# Editing a nanobody against a PTS sugar transporter subunit

How do you grip a surface that is both greasy and charged? This site on PTS sugar transporter subunit IIB, from Erysipelotrichia, sets exposed helical leucines beside arginine-rich loops. A binder must cover the former while giving the latter polar company.

Target: MISVIRIDDRLLHGQVALLWTQTYSIHTVVIVNDKVVNDEFLKMTLGLAKPIGVELKIISVADGIAYMREQIETTRRVMVIINNLLDAKRIFDELDLPSLNFGNLRERADSARYAPAISLTSEDIEICKYLLDKGVELEIRRTPDESKTLIKKLLNK

Starting nanobody: QVQLQESGGGLVQAGGSLRLSCAVSGSNLDFDLMGWYRQAPGKQREFVASILDEGFALYRDSVKGRFTISRDNAKNTVYLQMNSLKPEDTAVYYCNALRFTFTGDKLGDQYWGQGTQVTVSS

Numbering runs sequentially along each chain, without an antibody scheme. Every structure and binding effect here is computed, with no experiment behind it. Each candidate is compared with the baseline, the best design so far.

## F100W/L107M

Would dropping F100W/L107M mean missing a better predicted binder?

Result: No, predicted binding declines.

Both edits sit in CDR3, where Phe100 rests against the target's Arg10, Leu11 and Leu42, and Leu107 against its Lys35, Val36 and Leu42. The larger ring or longer chain may fit poorly, but the candidate has no reliable pose to inspect.

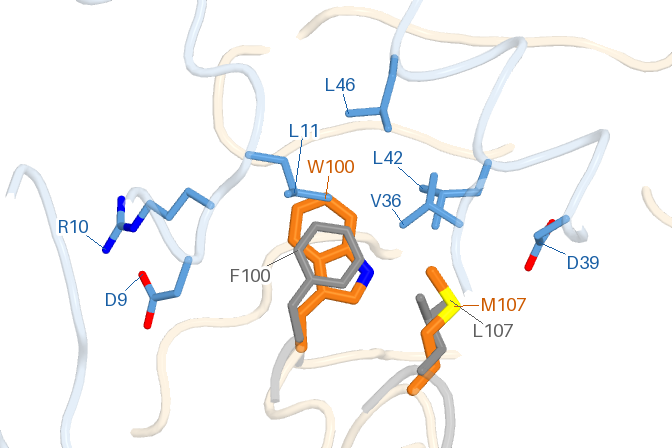
F100W/L107M near the target's Leu11, Val36 and Leu42, with old side chains gray, new ones orange and target residues blue. Only one of the repeated predictions is pictured each time, with dashes for its possible hydrogen bonds; the text counts only contacts that most of the models share.

## T103S/G104P

Does T103S/G104P enhance modelled binding?

Result: No, it is essentially unaltered.

In CDR3, Thr103 has no steady partner and Gly104 only grazes the target's Lys35. Their replacements reach a little further, Ser103 brushing the target's Asn84 and Pro104 meeting its Leu86, to no net benefit.

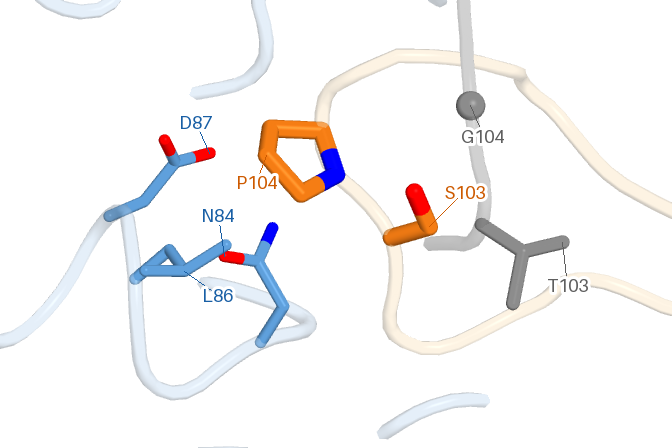
T103S/G104P near the target's Asn84 and Leu86, with the old binder laid onto the new pose.

## F56Y/D105E

Would F56Y/D105E make predicted binding worse or better?

Result: Neither, roughly speaking.

CDR2's Phe56 covers the target's Leu48 and Ala49, while CDR3's Asp105 skims its Lys35. Both edits are conservative, though an uncertain pose leaves the new contacts unknown.

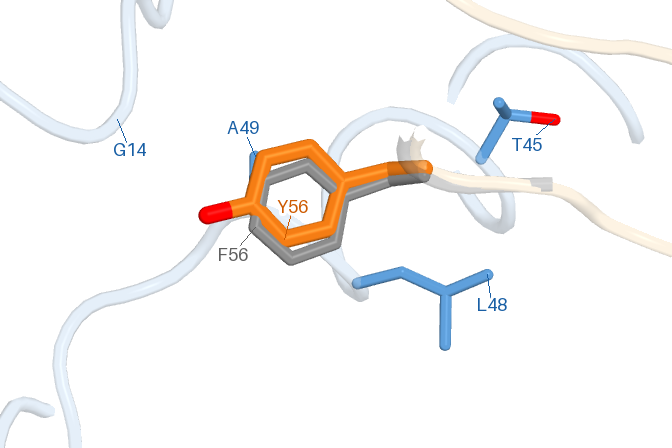
F56Y beside the target's Leu48 and Ala49.

## F102A/G104P

Does F102A/G104P at least match the baseline's predicted binding?

Result: Yes, and surpasses it by far.

CDR3's Phe102 lies against the target's Asn83, Asn84, Leu105 and Arg108; alanine keeps only Arg108. Pro104 settles onto the target's Asn84 and Leu86. Since G104P brought no gain alongside T103S, removing the bulky ring may let a stiffened loop seat better. Both edits enter the baseline.

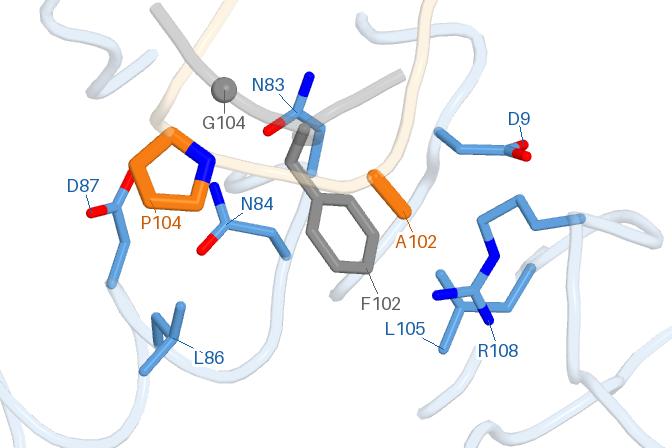
F102A/G104P among the target's Asn83, Asn84, Leu86 and Arg108.

## T101D/A102P

True or false: T101D/A102P boosts predicted affinity.

Result: False; it drops steeply.

The binder's Thr101 makes a backbone hydrogen bond to the target's Asn83, which Asp101 hardly reaches. Pro102 adds the target's Asn84 and Leu105 to the Arg108 contact. A second proline may overconstrain CDR3, or the new charge may be unwelcome.

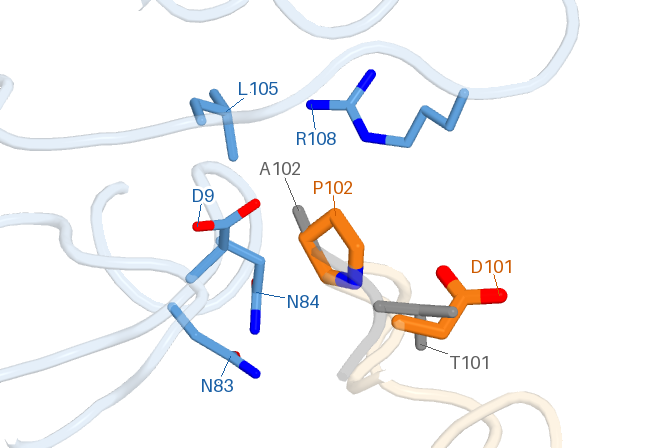
T101D/A102P near the target's Asn83, Leu105 and Arg108.

## D30E/L107Q

Is the nanobody predicted to bind worse after D30E/L107Q?

Result: Yes, it does worse.

At position 30 in CDR1, glutamate preserves the salt bridge to the target's Arg10. Gln107 gains a hydrogen bond to the target's Asp39 but gives up Val36, plausibly a poor trade on a greasy patch.

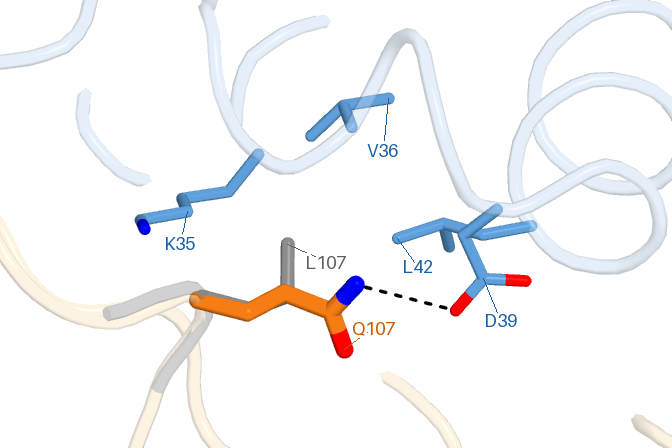
L107Q beside the target's Val36, Asp39 and Leu42.

## D30S/L33I

Would discarding D30S/L33I forfeit a predicted improvement?

Result: No, it fares about the same.

The target's Arg10 loses its salt bridges to both Asp30 and Asp53 of the binder. In CDR1, Ile33 leans on the target's Thr45, which leucine only grazes, and the target's Leu46 switches partners from Leu52 to Phe100. Either those bridges matter little or the packing compensates.

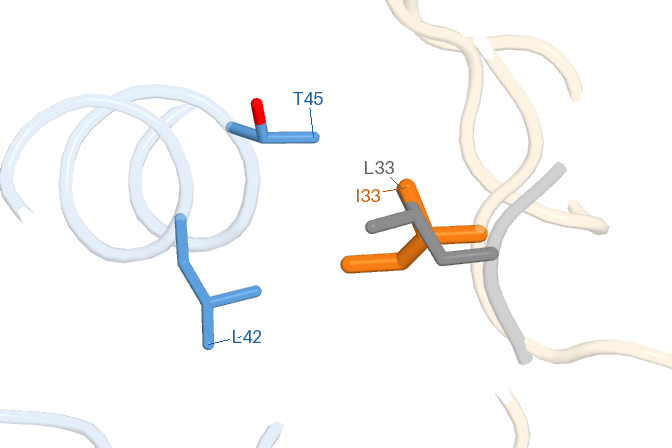
L33I near the target's Leu42 and Thr45.

## D53N/F56S

Does D53N/F56S strengthen computed binding?

Result: No, it stays about level.

In CDR2, Asn53 turns a salt bridge with the target's Arg10 into a hydrogen bond, and Glu54 loses its bond to the target's Gly14 backbone. Ser56 still meets the target's Leu48 and Ala49, so a ring seems optional here.

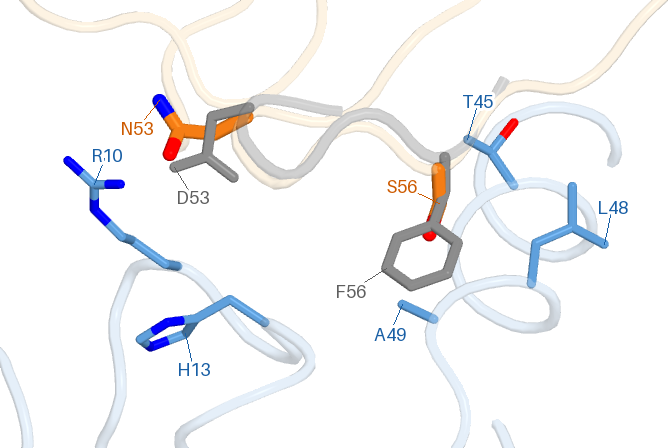
D53N/F56S with the target's Arg10, Leu48 and Ala49.

## D32L/F56L

Would D32L/F56L help or hurt predicted binding?

Result: It hurts badly.

CDR1's Asp32 forms a salt bridge with the target's Arg106, which leucine cannot do. That is a plausible cause, but the binder's Phe56 changes too, and no trustworthy pose emerges.

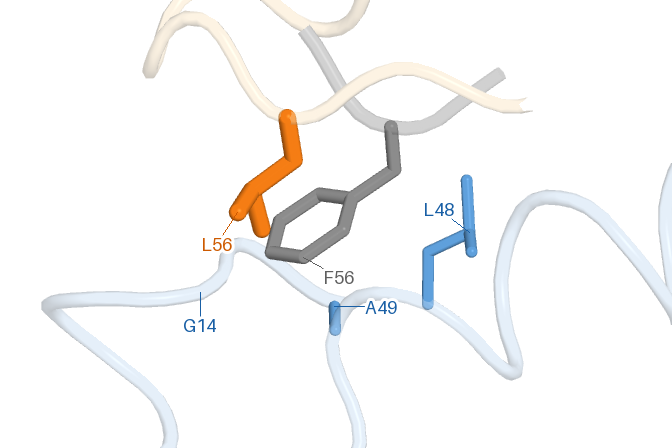
F56L near the target's Leu48 and Ala49.

## L33P/F56D

Does L33P/F56D hold up to the baseline in predicted binding?

Result: No, it falls short.

Pro33, like leucine, only brushes the target's Leu42 and Thr45. Asp56 keeps the target's Leu48 but loses Ala49, and the binder's Leu52 leaves the target's Leu46. A charge beside nonpolar residues could be costly, as could proline distorting CDR1.

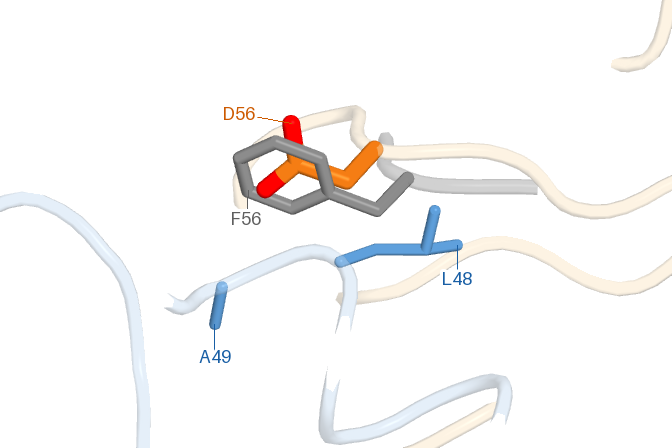
F56D beside the target's Leu48 and Ala49.

## D30S/A102L

True or false: D30S/A102L raises modelled affinity.

Result: True, it goes up.

Ser30 abandons the target's Arg10, while Leu102 extends from the target's Arg108 to its Asp9 and Asn83. Elsewhere in CDR3, Phe100 gains a backbone hydrogen bond to the target's Arg106, Leu107 reaches its Asp39, and Thr101 loses the bond to its Asn83. Leucine may fill space without phenylalanine's rigid bulk, though neither edit is tested alone. Both join the baseline.

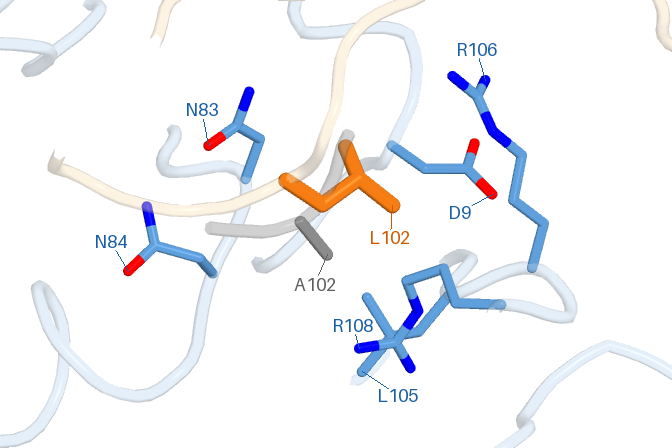
A102L among the target's Asp9, Asn83 and Arg108.

## L98I/L102A

Does L98I/L102A leave a weaker predicted binder?

Result: Yes, much weaker.

Ala102 loses the target's Asp9 and Asn83, touching Asn84 and Arg108 instead, and CDR3's other recent shifts reverse. Ile98 loses leucine's faint contact with the target's Leu42, and the binder's Leu33 slips off the target's Thr45. Alanine served an earlier baseline well, so L98I may share the blame.

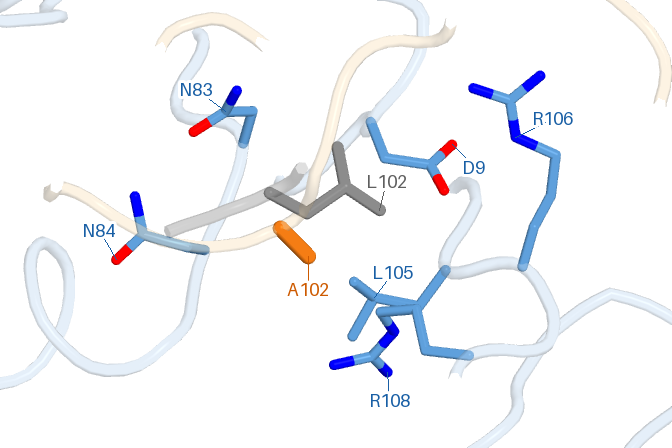
L102A near the target's Asp9, Asn83 and Arg108.

## T101F/T103S

Would passing over T101F/T103S cost us a better predicted binder?

Result: No, it comes out about even.

The binder's residue 101 only skims the target's Arg108, whether threonine or phenylalanine. Ser103 adds a glancing touch on the target's Leu86 to one on Asn84. Both side chains appear peripheral.

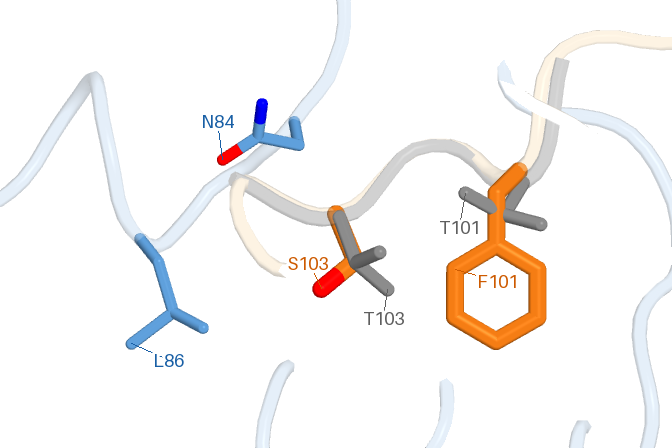
T101F/T103S with the target's Asn84 and Leu86.

## D32E/L102R

Does D32E/L102R improve predicted binding?

Result: No, it reduces it sharply.

Glu32 lengthens the acid paired with the target's Arg106, and Arg102 puts positive charge where leucine meets the target's Arg108. Poor geometry or repulsion could be responsible; without a dependable pose, both remain guesses.

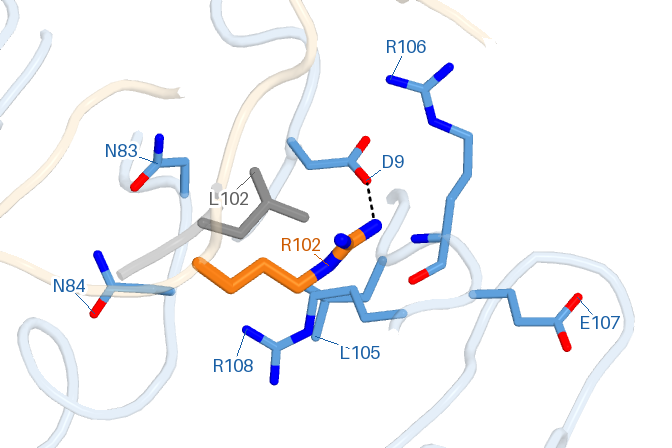
L102R near the target's Asp9, Arg106 and Arg108.

## D32Y/F56V

Would D32Y/F56V make modelled binding better or worse?

Result: Far worse.

Tyr32 removes the charge facing the target's Arg106, and Val56 offers less cover for its Leu48 and Ala49. The pose is unresolved, but every candidate replacing the binder's Asp32 has now fallen steeply.

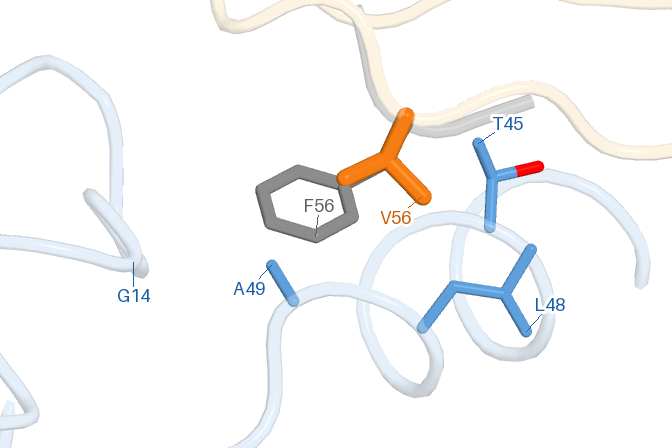
F56V near the target's Leu48 and Ala49, with the variant laid onto the earlier design's pose.

## F56L/L98I

Is F56L/L98I predicted to bind at least as well as the baseline?

Result: No, it falls far short.

Leu56 still covers the target's Leu48 and Ala49, but Ile98 again loses its Leu42. The binder's Leu58 and Phe100 also let go of the target's Leu48 and Arg10, respectively. Branching near the backbone at 98 may displace CDR3, though F56L also appears in another steep decline.

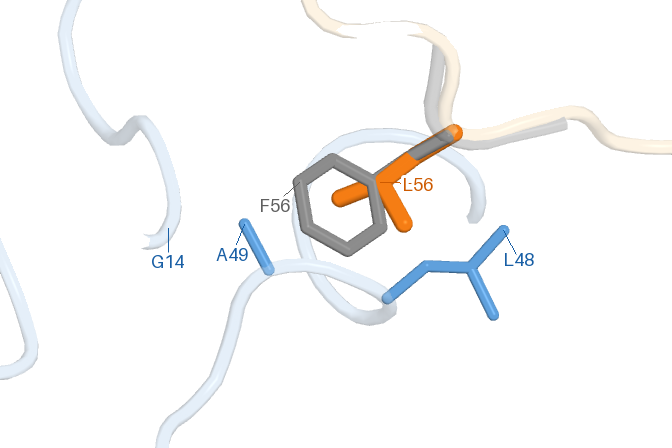
F56L against the target's Leu48 and Ala49.

## What this target wants

The best design carries D30S/F102L/G104P and is predicted to bind far better than the start, with a confidently modelled interface.

Final nanobody: QVQLQESGGGLVQAGGSLRLSCAVSGSNLSFDLMGWYRQAPGKQREFVASILDEGFALYRDSVKGRFTISRDNAKNTVYLQMNSLKPEDTAVYYCNALRFTLTPDKLGDQYWGQGTQVTVSS

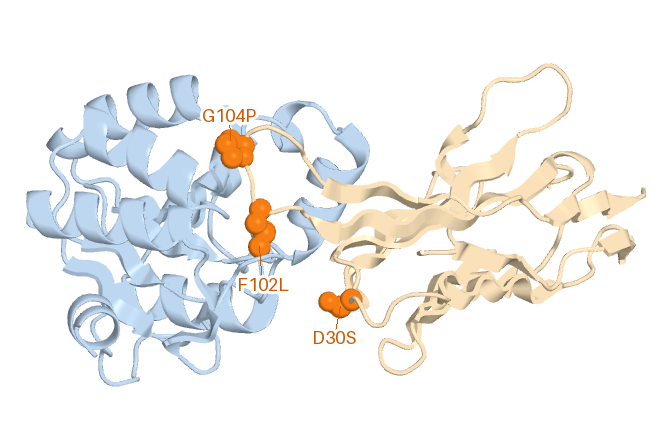
The final complex, target pale blue and binder pale orange, with side chains that differ from the start as orange spheres.

The predictions favor nonpolar cover for the target's helices: the binder's Phe47, Leu52, Phe56 and Leu58 over the stretch from Phe41 to Ala49, with Phe100 and Leu107 around the target's Leu42. In CDR3, they favor medium-sized leucine at 102 and proline at 104, against the target's Leu86.

Among polar contacts, they favor keeping the binder's Asp32 opposite the target's Arg106. The binder's Ser50 and Glu54 hydrogen-bond to the target's Thr45 and His13, but go untested. An acid at binder position 30 looks dispensable, and 53 and 103 seem tolerant.

Because edits come in pairs, the warnings are tentative: avoid replacing the binder's Asp32, Leu98, Phe100 or Leu107, putting proline or arginine at 102, or placing aspartate at 56 or 101.